# Replacements in an antibody Fv modelled against ferredoxin

The target is a ferredoxin, a member of a family of small iron-sulfur proteins that carry electrons. The site addressed by this antibody Fv spans helices, strands and loops, and mixes charged, polar and hydrophobic residues.

Target sequence: MPEITLKDDRQFHAPSGKRLVLALEDNGVDILHRCGGHAKCTTCRVQFIRGEPTCMTEAEKERLEARGLLGEVRLSCQILCESDMTIVPINRVSSSDVEDAGPRPADSITPNPVWVDAPASRSRTVHNT

Starting Fv: VH: QVQLQESGPGLVKPSETLSLTCTVSGFSVSDYALHWVRQAPGKGLEWLGVILGPDVTYYNTPFTSRLTISVDTSKNQFSLKLSSVTAADTAVYYCARSYNPVLEHWGQGTLVTVSS VL: EIVLTQSPDFQSVTPKEKVTITCRASQSVSNKLHWYQQKPDQSPKLLIKHASTLASGIPSRFSGSGSGTDFTLTINSLEAEDAATYYCQQTGNYPDTFGQGTKLEIK

In silico complex, binder last:
């Protein structure tokens, strides 16, 4: 089972093939998904420290390009848990001016995925948190 | 139309906190990566940091203990606080929005002078 | 931290001539190197993104090349309006860094 490690060193396991946004939510992470996990927003943003997938859905790529975030962040609603990951959830209910995370995403990726190569992400040097 | 505008006091006393606000229009501060860059008089550009979300910031190494970048989504603003300033912090301060992470949109800049 | 060193620091140039400005990175940044133009009392303006891609609205006399550690900005037929300071920037690793700048003057 893939192991998910958060920036604050919390760890949990997720079933292989589980949608990352749901793995986070089901393990007590208040990550936003305001559009309901359809890649129509970027509120489910995460950064990868380790284990970033080399592919992305076409919907993820288009939305990240529209926001100029391609290569900076990933959309957890468009990612399946396939291997161990270390990630930083970016938008959370507890740190945002919203009352809830949004509609719970479906168990499978929406829209139906069309997989493309992901661009290389920028390297990170951790000097603050 | 994308616009960024810096505001804040032009004069700050040594040892105090420099505080600036960037007011944006044409986009939401919650949707983009937002940066601060400064330029001392007659000197080059210096990247200060970026905010990717309310709790996710990256700062240039010399500033990690003194710099805070934050967003206020209700006002569509983001801000810079730089504590314990000296004359070396005298500069024009720019806010900017990145796109893949190139700084495509800049504010006009505001001069902050640190002087007793 | 990745240090960017530009050459030359200053150059006085004749209109219509070809100008070459270099930027050297202390370690590889792949193609994550960008060029900006800054005129006196103005904000920086993006010229070239990702080593060689011309930004929207930038005249074709500007071009960029290079990868890894060695990068070049070229102005093929210099015009009087190109008198400015030019900066390279890398975004391959945090923190982002700028070169020290190259000032061009027209003679």
């Amino acid at each position: 089972m893939p192991e998910i490690t958060l920036k604050d060193d919390r760890q949990f396991h997720a079933p292989s093939g589980k949608r990352l946004v749901l793995a986070l939510e089901d393990n007590g992470v208040d990550i936003l998904h305001r559009c309901g996990g359809h890649a129509k927003c970027t509120t489910c943003r995460v950064q990868f420290i380790r284990g970033e997938p080399t592919c992305m859905t076409e919907a993820e790529k288009e939305r990240l390009e529209a926001r100029g975030l391609l290569g900076e962040v990933r959309l957890s609603c468009q990612i399946l848990c396939e291997s161990d990951m270390t990630i930083v959830p970016i938008n959370r209910v507890s740190s945002s001016d919203v009352e809830d995370a949004g509609p719970r995403p479906a168990d499978s990726i929406t829209p139906n995925p069309v997989w493309v190569d992901a661009p290389a992400s920028r390297s990170r040097t951790v000097h603050n948190t | 139309q994308v616009q960024l505008q810096e505001s804040g006091p032009g004069l700050v006393k040594p040892s105090e906190t420099l505080s600036l606000t960037c007011t944006v229009s044409g986009f939401s501060v919650s949707d983009y990566a937002l940066h601060w860059v400064r330029q001392a008089p007659g000197k080059g550009l210096e990247w200060l940091g970026v905010i990717l979300g309310p709790d996710v910031t990256y700062y240039n190494t010399p500033f990690t203990s003194r710099l805070t970048i934050s967003v206020d989504t209700s006002k569509n603003q983001f801000s810079l606080k730089l504590s314990s300033v000296t004359a070396a912090d005298t500069a024009v301060y720019y806010c900017a929005r990145s796109y893949n992470p190139v700084l495509e949109h800049w504010g006009q800049g505001t001069l902050v002078t640190v002087s007793s | 931290e990745i240090v960017l060193t530009q050459s030359p620091d200053f150059q006085s140039v004749t209109p219509k001539e070809k100008v070459t400005i270099t930027c050297r990175a202390s370690q590889s940044v792949s193609n994550k190197l960008h060029w900006y133009q800054q005129k006196p009392d103005q904000s920086p303006k993006l010229l070239i993104k990702h080593a060689s891609t011309l930004a929207s609205g930038i005249p074709s006399r500007f071009s960029g090349s290079g990868s890894g550690t060695d990068f070049t900005l070229t102005i093929n037929s210099l015009e009087a309006e190109d008198a400015a300071t030019y900066y390279c920037q890398q975004t391959g690793n945090y923190p982002d860094t700028f070169g020290q700048g190259t000032k061009l003057e027209i003679k």

Numbering runs sequentially along each chain and does not follow an antibody scheme. On the target, the site includes strand residues R45 and Q47, a helix and loop from L64 to V73, much of the stretch from V88 to D97, and the C-terminal region from R122 onward.

Every structure, gain, loss and neutral effect described here is a computational estimate rather than a measurement. Each round modifies the parent sequence, meaning the best design so far, and is compared with it.

## Round 1: light-chain D96Y

Light-chain D96Y, in CDR-L3, is predicted to be strongly affinity-lowering and is not kept. The parent aspartate forms a salt bridge with target R122. Tyrosine removes the negative charge and adds a bulky ring, either of which could be responsible. The variant cannot be placed reliably on the target, so its contacts are unknown.

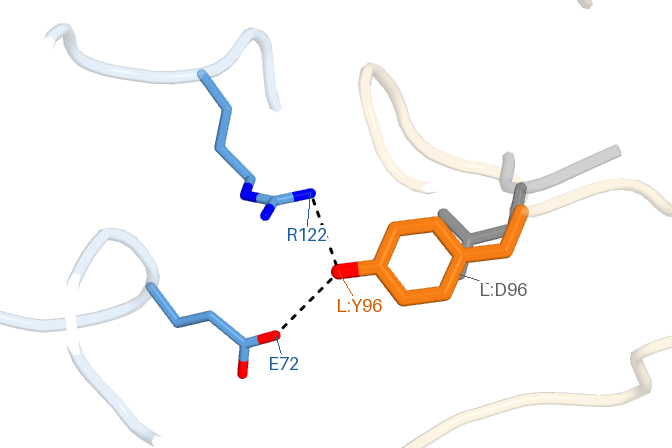
Light-chain D96Y, with the old side chain in gray, the new one in orange, and target E72 and R122 in blue. Throughout, dashed lines are the polar contacts of just the one model drawn; a bond that most other predictions lack is treated as absent in the text.

## Round 2: heavy-chain A33F / light-chain Y94L

The affinity prediction for heavy-chain A33F / light-chain Y94L is a steep decline from the parent sequence, which stays in place. Heavy-chain A33, in CDR-H1, only grazes target L69. Light-chain Y94, in CDR-L3, hydrogen-bonds to target E72 and R122 and lies against R122 and R124.

No dependable structure emerges for the pair. Leucine cannot supply the tyrosine's side-chain hydrogen bonds, and phenylalanine may be too large for the alanine's space, but the two effects cannot be separated.

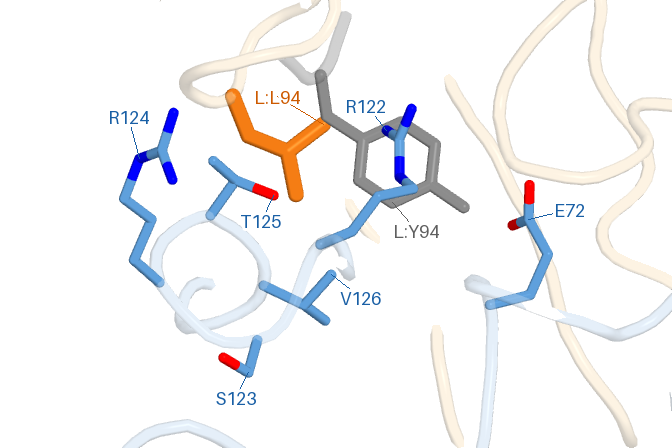
Light-chain Y94L with target E72 and the stretch from R122 to V126.

## Round 3: heavy-chain Y58Q / light-chain Y94K

This round models heavy-chain Y58Q / light-chain Y94K, which appears to impair binding severely and is dropped. In the parent sequence, heavy-chain Y58 of CDR-H2 hydrogen-bonds to target Q47 and rests against Q47 and R124.

The variant's binding geometry is unresolved. Lysine at light-chain 94 would replace a ring with a positive charge beside target R122 and R124, a plausible source of repulsion. Both pairs that remove light-chain Y94 fare badly, which suggests that it matters, although neither isolates it.

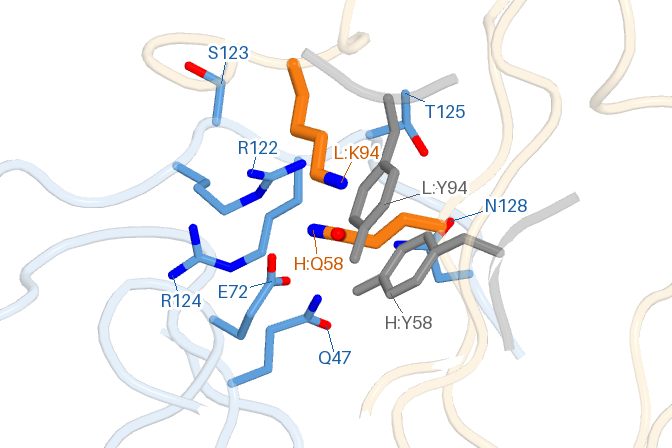
Heavy-chain Y58Q / light-chain Y94K with target residues including Q47, E72, R122 and R124.

## Round 4: light-chain N93T

With light-chain N93T present, the binder's hold on the target is expected to stay about the same. This CDR-L3 asparagine touches target S123 and hydrogen-bonds to it. Threonine keeps the packing without the hydrogen bond, so that bond seems to contribute little. The parent sequence retains asparagine.

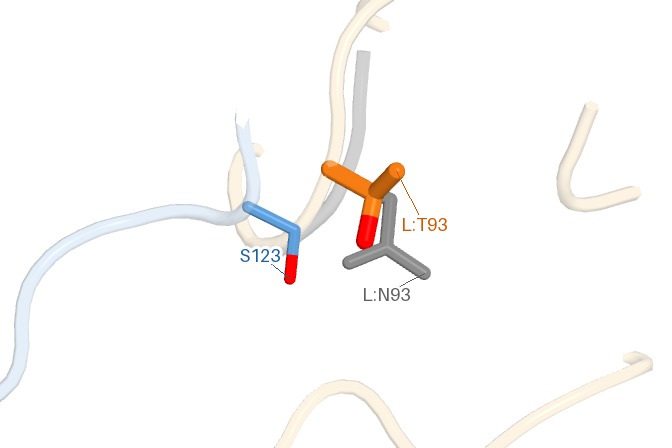
Light-chain N93T beside target S123.

## Round 5: heavy-chain Y58L

Engineering heavy-chain Y58L into the binder makes it a tighter predicted partner, and the replacement joins the parent sequence. Leucine gives up the tyrosine's hydrogen bond to target Q47 and its packing against Q47 and R124, leaving only a glancing contact with Q47. Heavy-chain L52 also stops packing against that glutamine.

Nearby, heavy-chain D55 gains packing and a backbone-to-backbone hydrogen bond with target I90. The benefit may therefore be indirect, with a smaller, nonpolar side chain letting CDR-H2 settle against I90.

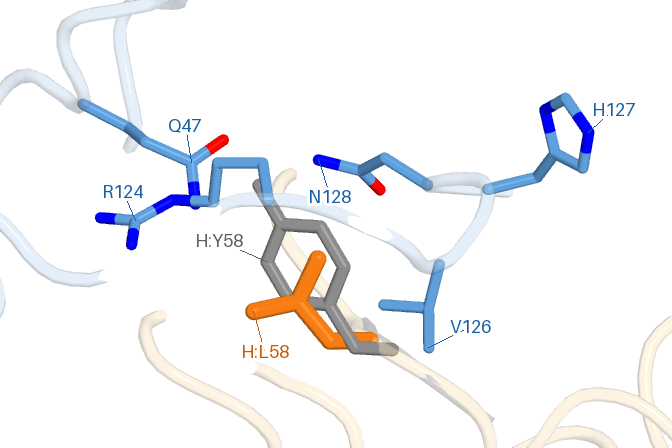
Heavy-chain Y58L with target Q47, R124, V126, H127 and N128.

## Round 6: heavy-chain D55W

Heavy-chain D55W is computed to be sharply affinity-lowering and is set aside. Besides its contacts with target I90, this CDR-H2 aspartate forms a salt bridge with target R92 and a hydrogen bond to S95. The tryptophan variant yields no trustworthy arrangement of the complex. A large neutral ring probably cannot stand in for a compact carboxylate among these polar partners.

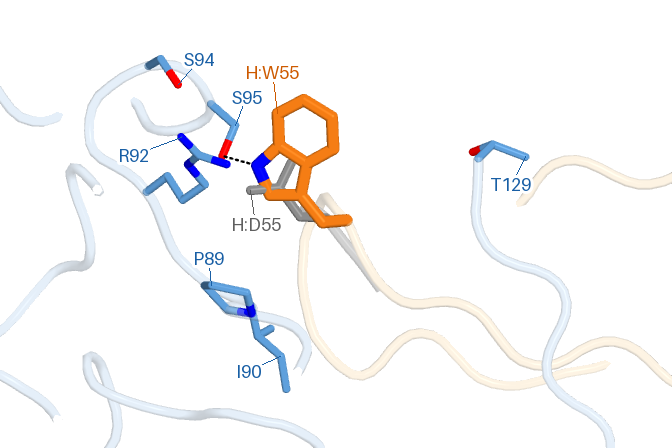
Heavy-chain D55W with target residues including I90, R92 and S95.

## Round 7: heavy-chain V56F

The affinity prediction for heavy-chain V56F shows no real departure from the parent sequence, so valine stays. In CDR-H2, valine lies against the hydrophobic target residues V88 and I90. Phenylalanine keeps I90 and exchanges V88 for Q47. The position seems to accommodate a larger nonpolar group without profiting from it.

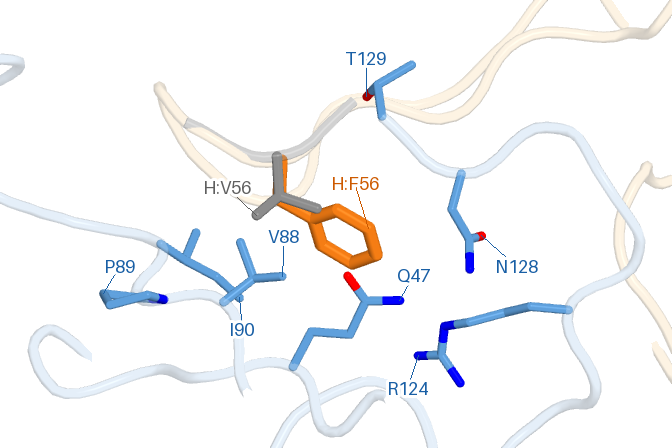
Heavy-chain V56F with target residues including Q47, V88 and I90.

## Round 8: light-chain D96W

The replacement modelled here is light-chain D96W, which appears to weaken binding greatly and is not retained. The salt bridge to target R122 disappears, and tryptophan finds no lasting contact of its own.

The heavy chain's contacts change too. Its L52 loses a backbone hydrogen bond to target R45, and its D55 loses its hold on target I90. New contacts from heavy-chain L52, S98 and N100 to target Q47, E72 and E65, respectively, evidently do not compensate. Together with round 1, this suggests that light-chain 96 needs a small acidic side chain facing the arginine.

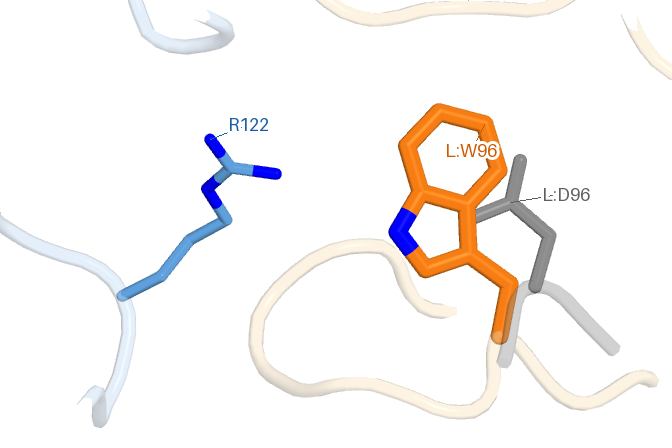
Light-chain D96W beside target R122.

## Round 9: heavy-chain L58D

With heavy-chain L58D in place, the binder's hold is predicted to loosen considerably, and leucine is kept. Where leucine only brushes target Q47, aspartate packs against target R124 and forms a salt bridge with it. Light-chain K32 also gains a hydrogen bond to the backbone of target A120.

However, heavy-chain D55 loses the backbone hydrogen bond and packing with target I90 that arrived in round 5. The seating of CDR-H2 may well be worth more than the added salt bridge.

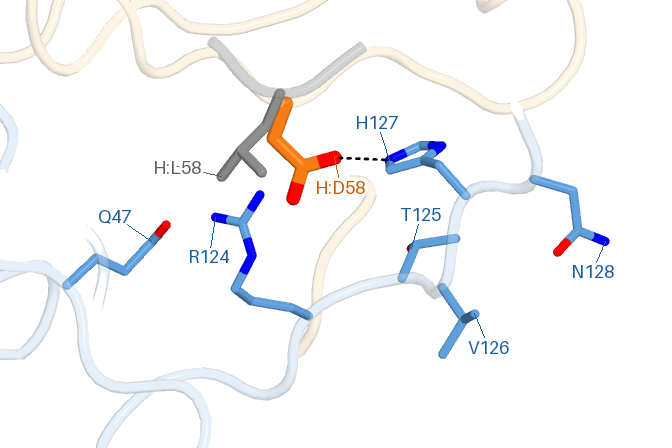
Heavy-chain L58D with target Q47 and the stretch from R124 to N128.

## Round 10: heavy-chain V56N

If heavy-chain V56N is introduced, the target is expected to find the binder a much looser partner, so the parent sequence stands. Asparagine still touches target I90 but no longer V88. Heavy-chain D55 again loses its contacts with I90, while light-chain T91 gains packing against target R122. Since phenylalanine is tolerated here, the likely problem is a polar amide on a hydrophobic patch.

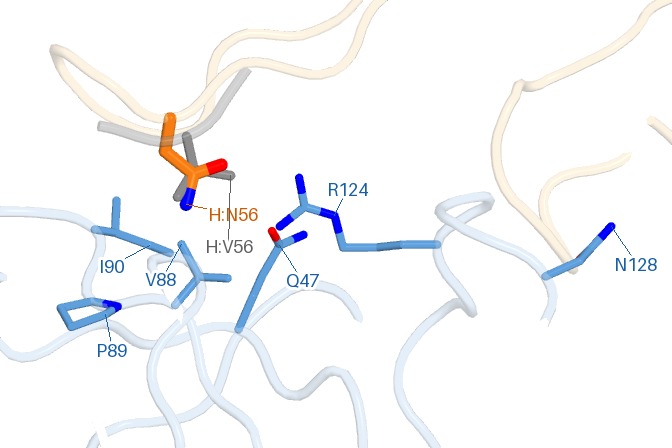
Heavy-chain V56N with target residues including V88, P89 and I90.

## Round 11: heavy-chain S98Q

Heavy-chain S98Q is predicted to be affinity-enhancing and is carried forward. Serine at this CDR-H3 position has no persistent contact with the target. Glutamine hydrogen-bonds to the backbone of target G68 and to E72 and R122, so its extra length probably brings a donor and acceptor to groups that serine does not reliably reach.

Packing shifts as well. Heavy-chain L52 picks up target E72 and heavy-chain P54 picks up target N91, while heavy-chain Y99 and P101 stop packing against target E65 and E72, respectively.

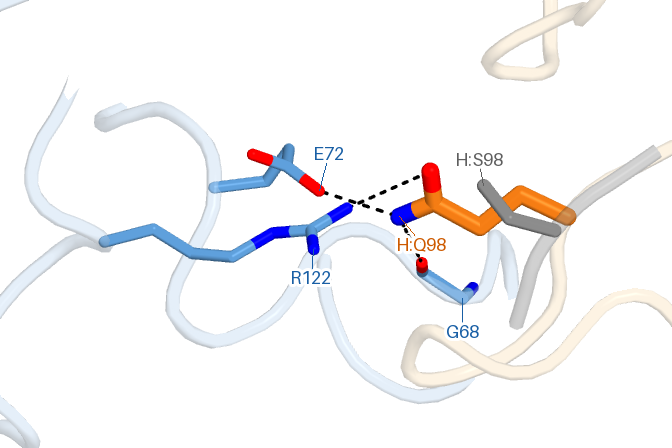
Heavy-chain S98Q with target G68, E72 and R122.

## Round 12: heavy-chain V56L

For heavy-chain V56L, computed affinity is about level with the parent sequence, which keeps valine. Like phenylalanine, leucine contacts target Q47 and I90 instead of V88 and I90. Taken together, the replacements here suggest that hydrophobic character matters more than exact size.

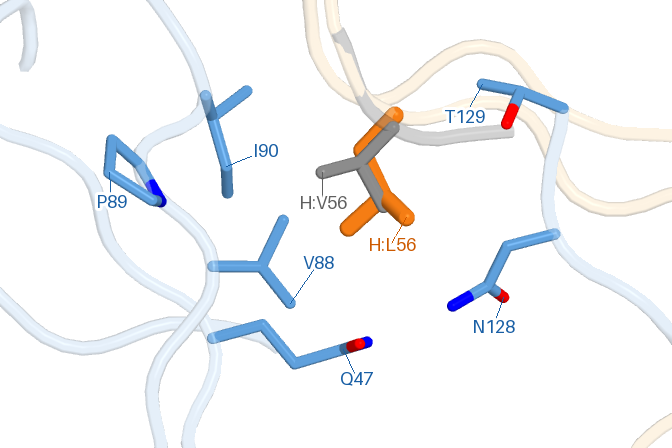
Heavy-chain V56L with target residues including Q47, V88 and I90.

## Round 13: heavy-chain P101K

When heavy-chain P101K is modelled, it appears to impair binding heavily, and it is discarded. The CDR-H3 proline rests against target R122, whereas the lysine variant is too uncertain in placement to assign contacts. Lysine may repel the arginine, and removing proline may also relax a useful loop shape.

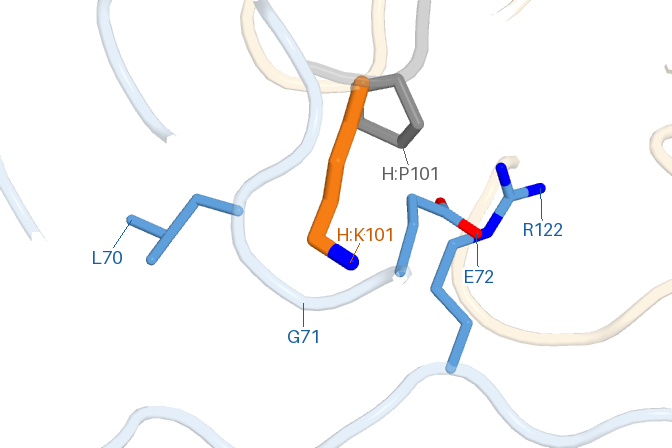
Heavy-chain P101K with target L70, G71, E72 and R122.

## Round 14: heavy-chain N100G

Once heavy-chain N100G is present, the predicted hold on the target slackens greatly, so asparagine remains. This CDR-H3 residue lies against target G68, and their backbones share a hydrogen bond. The glycine variant has no reliable bound structure. Glycine could in principle make the same bond, so lost side-chain packing or added flexibility is the more likely cause.

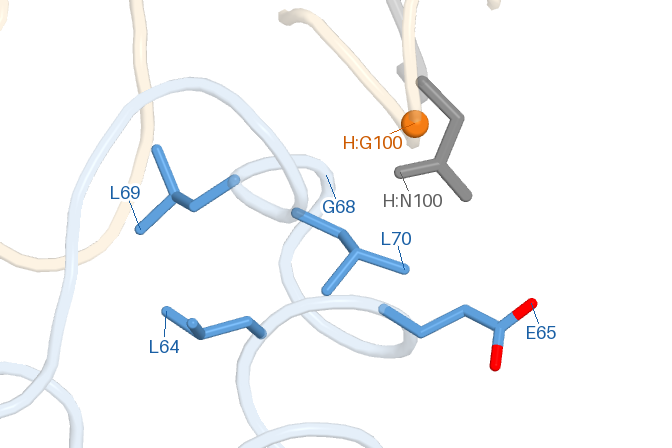
Heavy-chain N100G with target L64, E65, G68, L69 and L70.

## Round 15: heavy-chain P54L/T57A

Building heavy-chain P54L/T57A into CDR-H2 gives the target a tighter predicted partner, and both replacements enter the parent sequence. Proline packs against target N91 and S95. Leucine keeps those contacts, extends to S96, and uses its backbone to hydrogen-bond with N91 and the backbone of I90. Alanine, meanwhile, gives up the threonine's hydrogen bonds to target T129 and makes no stable contact.

Replacing proline frees a backbone NH and relaxes a constraint on the loop, which could explain the gain. Neither replacement is tested alone, however, so the credit belongs to the pair.

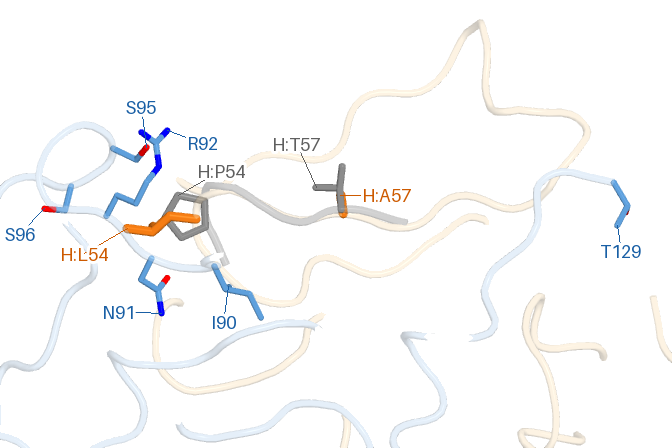
Heavy-chain P54L/T57A with target I90, N91, R92, S95, S96 and T129.

## Round 16: light-chain T91S

Light-chain T91S is predicted to be affinity-lowering and is not adopted. Threonine and serine make the same backbone hydrogen bond from CDR-L3 to target R122, so the direct contact does not explain the decline. Heavy-chain Q98 does lose its hydrogen bond to target E72, hinting that the threonine's methyl group helps organize neighbouring residues.

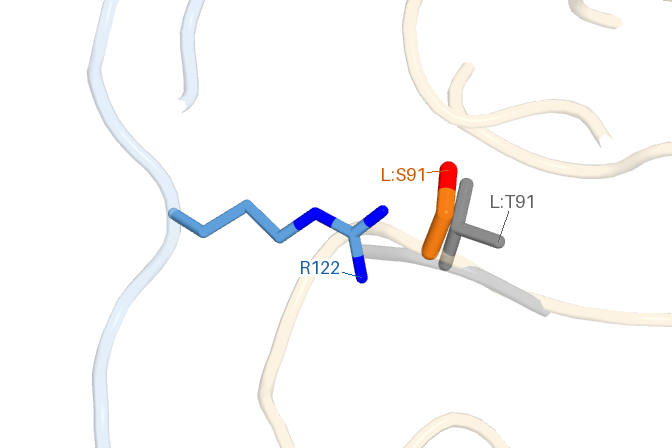
Light-chain T91S beside target R122.

## The resulting design: heavy-chain P54L/T57A/Y58L/S98Q

The best design combines the replacements from rounds 5, 11 and 15 with the original light chain. It is predicted to be far better than the starting Fv, and its interface is modelled with confidence.

Final Fv: VH: QVQLQESGPGLVKPSETLSLTCTVSGFSVSDYALHWVRQAPGKGLEWLGVILGLDVALYNTPFTSRLTISVDTSKNQFSLKLSSVTAADTAVYYCARQYNPVLEHWGQGTLVTVSS VL: EIVLTQSPDFQSVTPKEKVTITCRASQSVSNKLHWYQQKPDQSPKLLIKHASTLASGIPSRFSGSGSGTDFTLTINSLEAEDAATYYCQQTGNYPDTFGQGTKLEIK

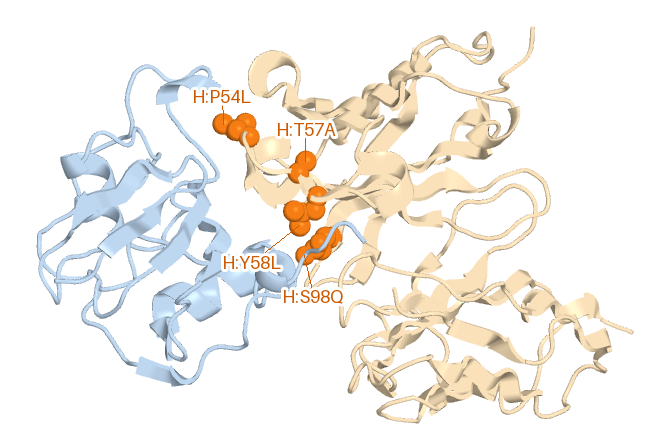
The whole final complex, with the target in pale blue, the binder in pale orange and the side chains of heavy-chain P54L/T57A/Y58L/S98Q as orange spheres.

## What this target wants from a binder

Around target R122 and E72, the predictions favor an acid at light-chain 96, a hydrogen-bonding aromatic ring at light-chain 94, threonine at light-chain 91 and proline at heavy-chain 101. A long, neutral amide at heavy-chain 98 links target E72 to the backbone of G68. Heavy-chain Y99 and N100 engage the neighbouring target backbone, and heavy-chain D31 pairs with target R67, although Y99 and D31 are never varied.

Along target V88 to S96, the predictions favor a CDR-H2 that lies backbone to backbone with I90. This goes with aspartate at heavy-chain 55 for target R92 and S95, a hydrophobic residue at heavy-chain 56, and the heavy-chain L54/A57 pair. Leucine is preferred at heavy-chain 58, where it contacts target V126 in the final model.

The predictions disfavor exchanging either tested aspartate for an aromatic residue, placing a polar amide against target V88 and I90, putting lysine near target R122, or reducing heavy-chain N100 to glycine. They also count against an acid at heavy-chain 58, whose new salt bridge comes with the loss of backbone pairing at target I90.